The surface covered by the binder was a mixture of helices and loops on the target, a gluconate 2-dehydrogenase subunit 3 family protein from a Gammaproteobacteria bacterium. All structures were computed, and every statement about binding is a prediction drawn from a modelled interface, not a measurement.

Target sequence: MSDIISSDLPFTAEQRATLEAVLPMVIPASPDGLMPSAGEVGFLQWMDEFARDAVDAIQITLDRIDQAARESGGSAFAELETAGRQQVIDGLFAGEPRTLRPLTDQVMACYYSHERVLDALGANPGPPFPHGNEVKQADLTLLDPVRERGKIWRDA

Starting binder, a minibinder of 88 residues: QSRIEEVIESAAKNVENLPPFRRFIFLETVKFFLEILQRFLKKNGREFTEETAERLKEIFKVIAELYQGGSINLNEVLLKFLSKFLSS

The predicted pose of the binder on its target:
Amino acid sequence: MSDIISSDLPFTAEQRATLEAVLPMVIPASPDGLMPSAGEVGFLQWMDEFARDAVDAIQITLDRIDQAARESGGSAFAELETAGRQQVIDGLFAGEPRTLRPLTDQVMACYYSHERVLDALGANPGPPFPHGNEVKQADLTLLDPVRERGKIWRDA
Amino acid sequence: QSRIEEVIESAAKNVENLPPFRRFIFLETVKFFLEILQRFLKKNGREFTEETAERLKEIFKVIAELYQGGSINLNEVLLKFLSKFLSS
Repeated sequence: MSDIISSDLPFTAEQRATLEAVLPMVIPASPDGLMPSAGEVGFLQWMDEFARDAVDAIQITLDRIDQAARESGGSAFAELETAGRQQVIDGLFAGEPRTLRPLTDQVMACYYSHERVLDALGANPGPPFPHGNEVKQADLTLLDPVRERGKIWRDA
Repeated sequence: QSRIEEVIESAAKNVENLPPFRRFIFLETVKFFLEILQRFLKKNGREFTEETAERLKEIFKVIAELYQGGSINLNEVLLKFLSKFLSS
């Protein structure tokens, strides 16, 4: 099931393709299926609900990623194979380490606020849902600094 | 705080030979889990002690070795070790 839900966010088709390609590089899925990738947690929906003020910065990051891919590999980032994508990201991080921060900050905030991820965090080593949703409600305040860190970065 | 920064610095040394992006992702994941741990301890009236910091350094060293091997999902391994630590 695609986690890209239609919204009125201003991401272009190219920016969306770049985003889909880079999200699992930030947080890959676990081999055993217990943990989703960052591409599987509804990132655009989360941004629409909680982080609209970060959209401009993330668009700039996505454009820079795609520009670097075209400069180094002659193709859009999403058209590169995994090794090519890794080289682009490594090069950007080595030369412009702050360029990726707007994206990674929001991806981390989204991922660790996602219900499936919170259930895994609250259920270890037990079943995924040991107390229904009680742990999720009690533990959501644990994420306040992560969500505010994203806002603080944007305001600074 | 100083103890959390020491754990982060120790974890950074453990992965200093990784490509910069992988190293960055490892450290951001460590920082996130330390924030959760710190809030959990505070909510339950427990302190982030020096013994806790030393145990976490050892745990993150093992996790860093596994992560460098390329065979793990970092979050899955961190959840396993931290849940065991929190239940003790």

The binder's second helix lay across the target's Phe93, Thr104 and Tyr112, while its fourth helix and the preceding loop reached Pro28, Ser30 and Met35. Each candidate was made by mutating the parent sequence, the best binder at that point.

## Candidate 1: positions 33 and 40

In comparison to the parent sequence, the binder carrying p.Phe33Met and p.Phe40Tyr showed no change in predicted affinity. In the second helix, Phe33 had rested against target Tyr112 and Phe40 had grazed target Leu142. The variant could not be placed reliably, so its contacts offered no explanation. Neither mutation was kept.

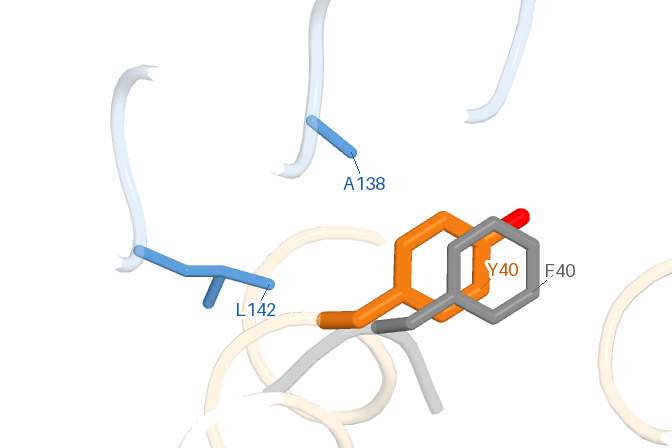
The p.Phe40Tyr site near target Ala138 and Leu142, with the old side chain gray, the new one orange and target residues blue. Each close-up shows one of several predicted models, with close polar atoms joined by dashes; the description keeps to bonds found in a majority of the models.

## Candidate 2: positions 24 and 39

Predicted binding by the p.Phe24Tyr and p.Arg39Glu variant resembled that of the parent sequence, which was retained. Phe24 had lain against target Phe93, Arg101 and Thr104, whereas Arg39 had only brushed target Pro145. An uncertain pose left the effects of the added hydroxyl and the reversed charge unresolved.

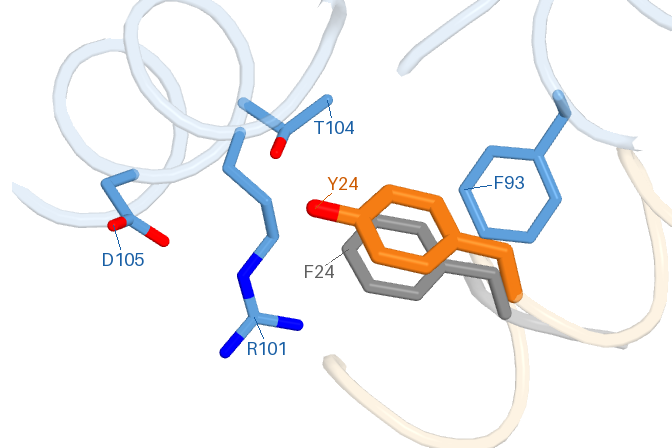
The p.Phe24Tyr variant laid onto the earlier pose, beside target Phe93, Arg101, Thr104 and Asp105.

## Candidate 3: position 33

With the parent sequence as the baseline, p.Phe33Thr left predicted affinity about level and was not adopted. The small threonine lost the contact with target Tyr112. The binder shifted, however, bringing its Pro20 against target Ala94 and its Ile36 against target Leu143, which may have compensated.

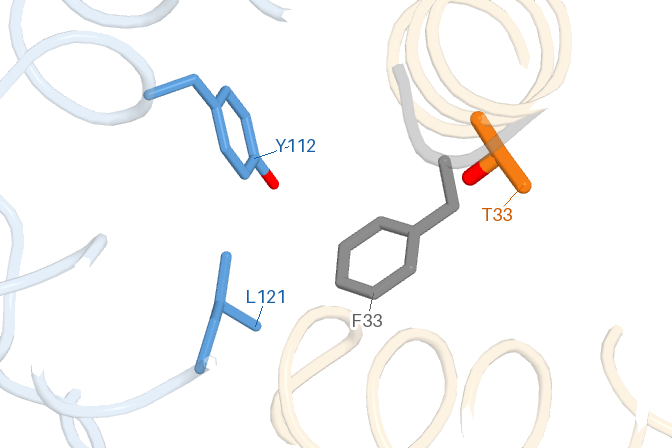
The p.Phe33Thr site with target Tyr112 and Leu121.

## Candidate 4: positions 19 and 24

The binder carrying p.Pro19Thr and p.Phe24Tyr gained predicted affinity over the parent sequence. In a shifted pose, loop residue Thr19 settled against target Asp90, which proline had scarcely reached. Tyr24 preserved the old ring's contacts and added a hydrogen bond to target Asp105. Hydroxyl groups plausibly suited these acidic neighbours, although neither mutation was tested alone. Both were carried forward.

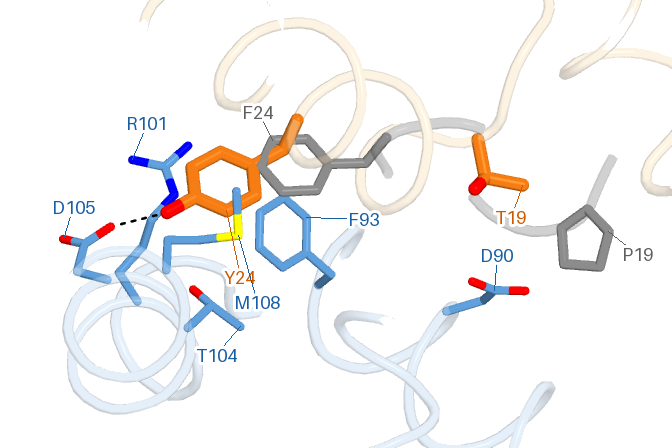
The p.Pro19Thr and p.Phe24Tyr sites with target Asp90, Phe93, Arg101, Thr104 and Asp105.

## Candidate 5: position 19

Modelled binding by the p.Thr19Met variant trailed that of the parent sequence, and threonine stayed. Methionine made only glancing contact with target Asp90, and the binder moved, costing its Tyr24 the hydrogen bond to target Asp105 despite new packing elsewhere. A short polar side chain appeared to fit beside the carboxylate better than a long nonpolar one.

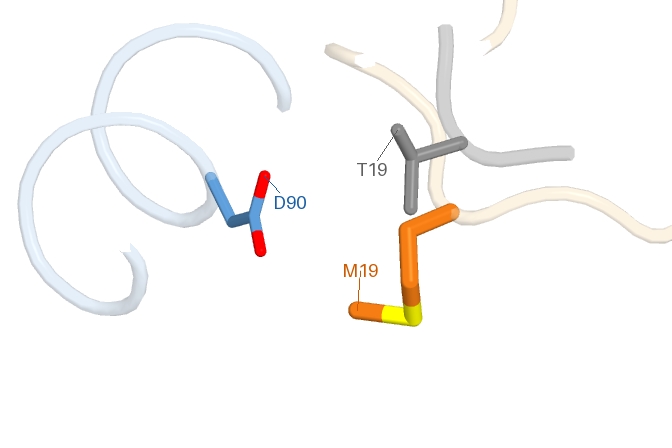
The p.Thr19Met site beside target Asp90.

## Candidate 6: position 24

Relative to the parent sequence, p.Tyr24Ala lowered predicted affinity and was discarded. No dependable pose emerged, but a methyl group would be unlikely to replace tyrosine's packing across target Phe93, Arg101 and Thr104, and could not supply its hydrogen bond.

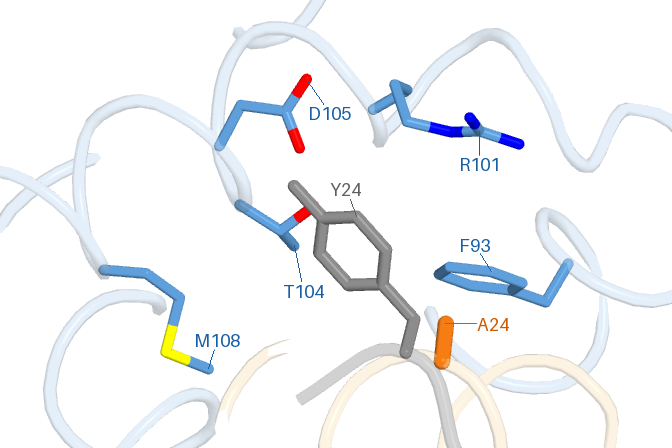
The p.Tyr24Ala site facing target Phe93, Arg101, Thr104, Asp105 and Met108.

## Candidate 7: position 40

In comparison to the parent sequence, the binder carrying p.Phe40Val showed a gain in predicted affinity. Phenylalanine had by then been skimming target Leu143 and Asp144; valine, in a shifted pose, sat against target Ala123. The compact hydrophobic group may have let the helix settle against that loop. The mutation was kept.

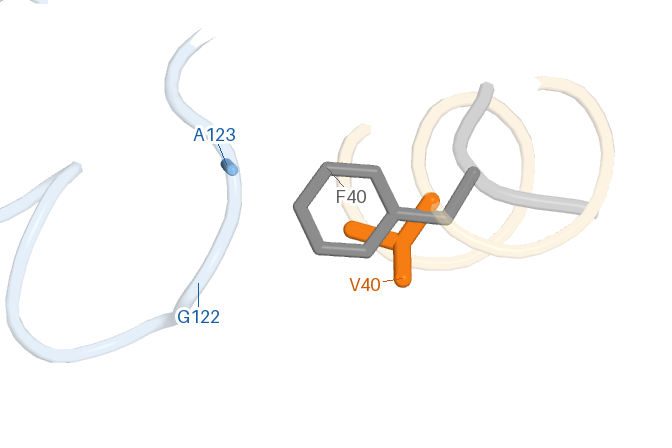
The p.Phe40Val site by target Gly122 and Ala123, with the old binder laid onto the new pose.

## Candidate 8: positions 21 and 71

Computed binding by the p.Phe21Trp and p.Ser71Asn variant surpassed that of the parent sequence. In the second helix, tryptophan kept phenylalanine's contacts with target Val26, Ile89 and Phe93 and extended to Leu100 and Thr104, apparently filling this hydrophobic pocket more completely. Where loop residue Ser71 had grazed target Pro28, asparagine packed against it and hydrogen-bonded to the backbone of target Met25. The shift in pose also brought binder Ile25 onto target Met108. Either mutation could have been responsible, and both were kept.

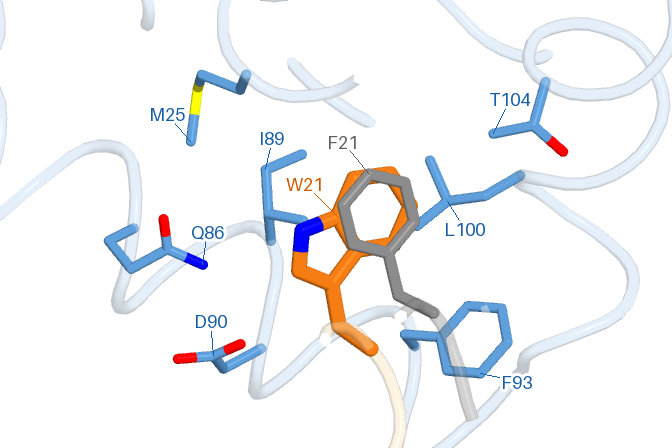
The p.Phe21Trp site among target Met25, Ile89, Phe93, Leu100 and Thr104.

## Candidate 9: positions 24 and 76

Against the parent sequence, p.Tyr24Val with p.Glu76Met held predicted affinity near baseline, and neither was adopted. Valine retained only target Phe93, giving up tyrosine's other packing and its hydrogen bond, by then to target Thr104. In the fourth helix, methionine removed a negative charge near target Asp32 and touched Pro31 as well as Ser30. Losses and gains may have cancelled as the binder moved.

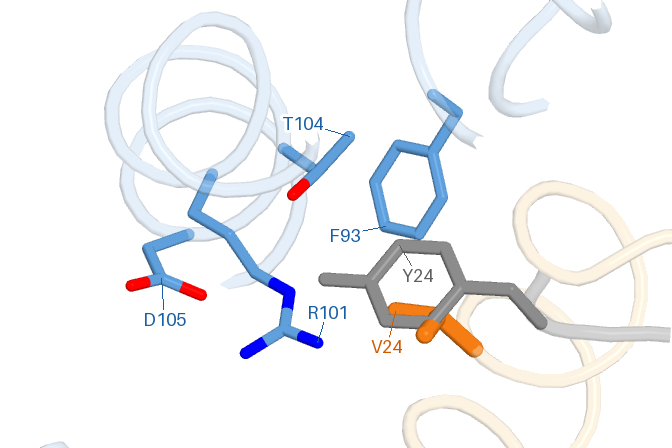
The p.Tyr24Val site with target Phe93, Arg101, Thr104 and Asp105.

## Candidate 10: positions 36 and 76

The binder carrying p.Ile36Lys and p.Glu76Phe lost predicted affinity relative to the parent sequence and was set aside. Ile36 had packed against target Tyr112, whereas lysine, in an altered pose, met Leu118. Phe76 removed the charge conflict and covered target Ser30, Asp32 and Met35. Placing a charge among hydrophobic residues at position 36 was a plausible cause, but the two effects were not separated.

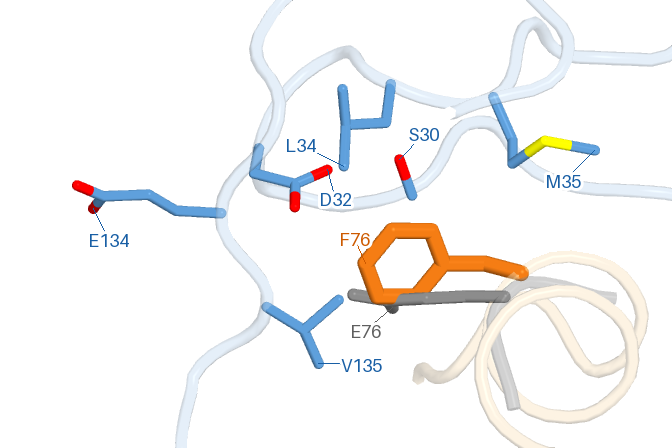
The p.Glu76Phe site near target Ser30, Asp32 and Met35, with the old binder laid onto the new pose.

## Candidate 11: positions 21 and 29

Predicted binding by the p.Trp21Ile and p.Thr29Val variant fell far behind that of the parent sequence, which remained in place. The variant had no trustworthy pose. Trp21 had occupied the pocket around target Ile89, Phe93 and Leu100, while Thr29 had merely skirted target Met108 and Tyr112. Loss of the large ring was therefore the likelier cause, though this was not isolated.

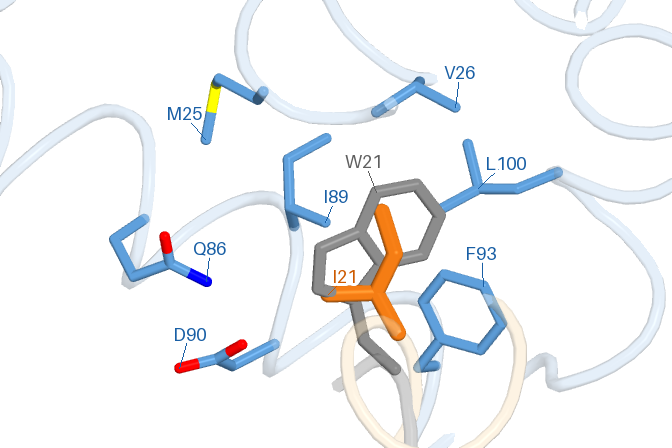
The p.Trp21Ile site among target Met25, Val26, Ile89, Phe93 and Leu100.

## Candidate 12: positions 32 and 42

With the parent sequence as the baseline, p.Phe32Asn and p.Lys42Arg together raised predicted affinity, and both were carried forward. Phe32 had touched target Met108 and Tyr112, but asparagine kept only Tyr112. Position 42 made no stable target contact with either side chain. The pose shifted, and the contacts did not account for the gain.

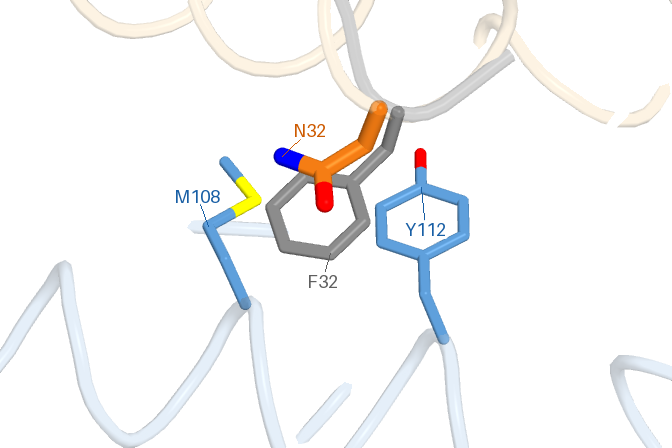
The p.Phe32Asn site with target Met108 and Tyr112, with the old binder laid onto the new pose.

## Candidate 13: positions 32 and 75

In comparison to the parent sequence, the binder carrying p.Asn32Lys and p.Asn75Thr showed a loss of predicted affinity, so both asparagines stayed. Lys32 still touched target Tyr112, and Thr75, in the fourth helix, preserved the packing against target Met35 and Tyr112 and the hydrogen bond to the latter. The cost may have been indirect, since the binder moved and its Asn73 lost a hydrogen bond to the backbone of target Pro36.

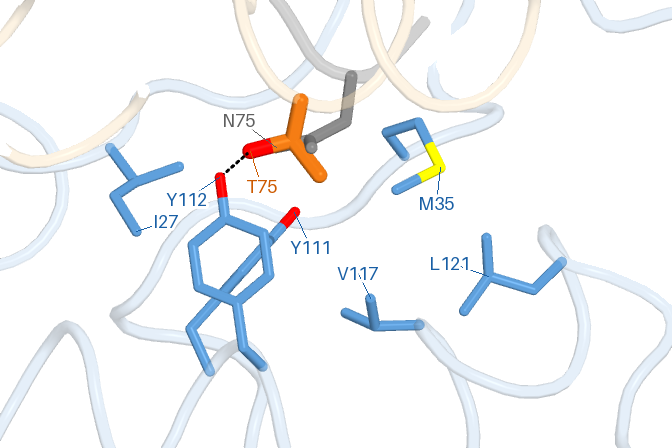
The p.Asn75Thr site with target Met35, Tyr111, Tyr112 and Leu121.

## Candidate 14: positions 29 and 76

Modelled binding by the p.Thr29Ile and p.Glu76Tyr variant exceeded that of the parent sequence. In a shifted pose, isoleucine turned threonine's marginal contact with target Met108 into hydrophobic packing. Tyrosine spread across target Ser30, Pro31, Asp32 and Met35, and replaced glutamate's like-charge approach to Asp32 with a hydrogen bond, which methionine and phenylalanine could not offer. Both mutations were kept, their individual shares unknown.

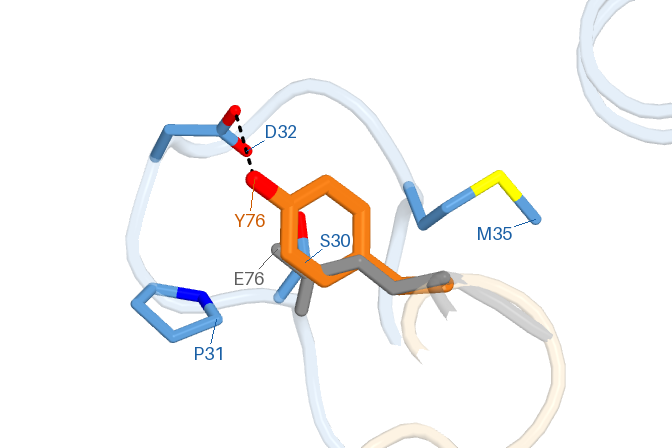
The p.Glu76Tyr site with target Ser30, Pro31, Asp32 and Met35, with the old binder laid onto the new pose.

## Candidate 15: positions 7 and 28

Relative to the parent sequence, p.Val7Ile and p.Glu28Leu kept predicted affinity at baseline and were not retained. Position 7, in the first helix, had no stable target contact before or after. Leu28 touched target Met108 as glutamate had, and removed a negative charge near target Asp105. Binder Ile25 lost its contact with target Val26, however, perhaps offsetting any benefit.

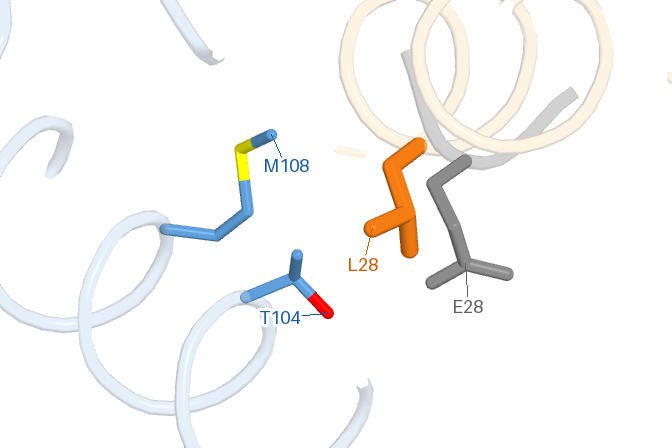
The p.Glu28Leu site with target Thr104 and Met108.

## What the predictions favored

Candidate 14 was the best design overall, with a confidently modelled interface and predicted binding far above that of the starting binder. It carried p.Pro19Thr, p.Phe21Trp, p.Phe24Tyr, p.Thr29Ile, p.Phe32Asn, p.Phe40Val, p.Lys42Arg, p.Ser71Asn and p.Glu76Tyr.

Final sequence: QSRIEEVIESAAKNVENLTPWRRYIFLEIVKNFLEILQRVLRKNGREFTEETAERLKEIFKVIAELYQGGNINLNYVLLKFLSKFLSS

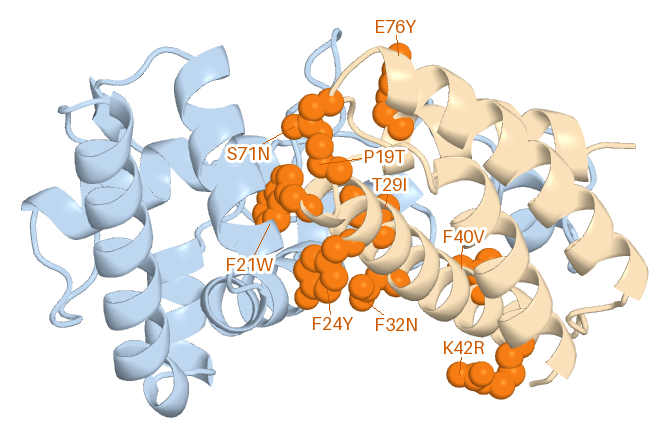
The final complex, with the target pale blue, the binder pale orange and side chains differing from the start shown as orange spheres.

Along the binder's second helix, the predictions favored a large aromatic at 21 in the pocket around target Phe93, tyrosine at 24 beside Thr104, and aliphatic residues at 29, 36 and 40 against Met108, Tyr112 and Ala123, respectively. Around this core they favored neutral polar groups: threonine at 19 for target Asp90, asparagines at 71 and 73 for the target backbone, asparagines at 32 and 75 beside Tyr112, and tyrosine at 76 for Asp32.

Only the preferences at 19 and 40, and for tyrosine over alanine at 24, rested on single mutations; the others were inferred from paired mutations or modelled contacts. With that caveat, the predictions argued against methionine at 19, alanine at 24, phenylalanine at 40, a smaller side chain at 21, and lysine at 32 or 36 beside target Tyr112.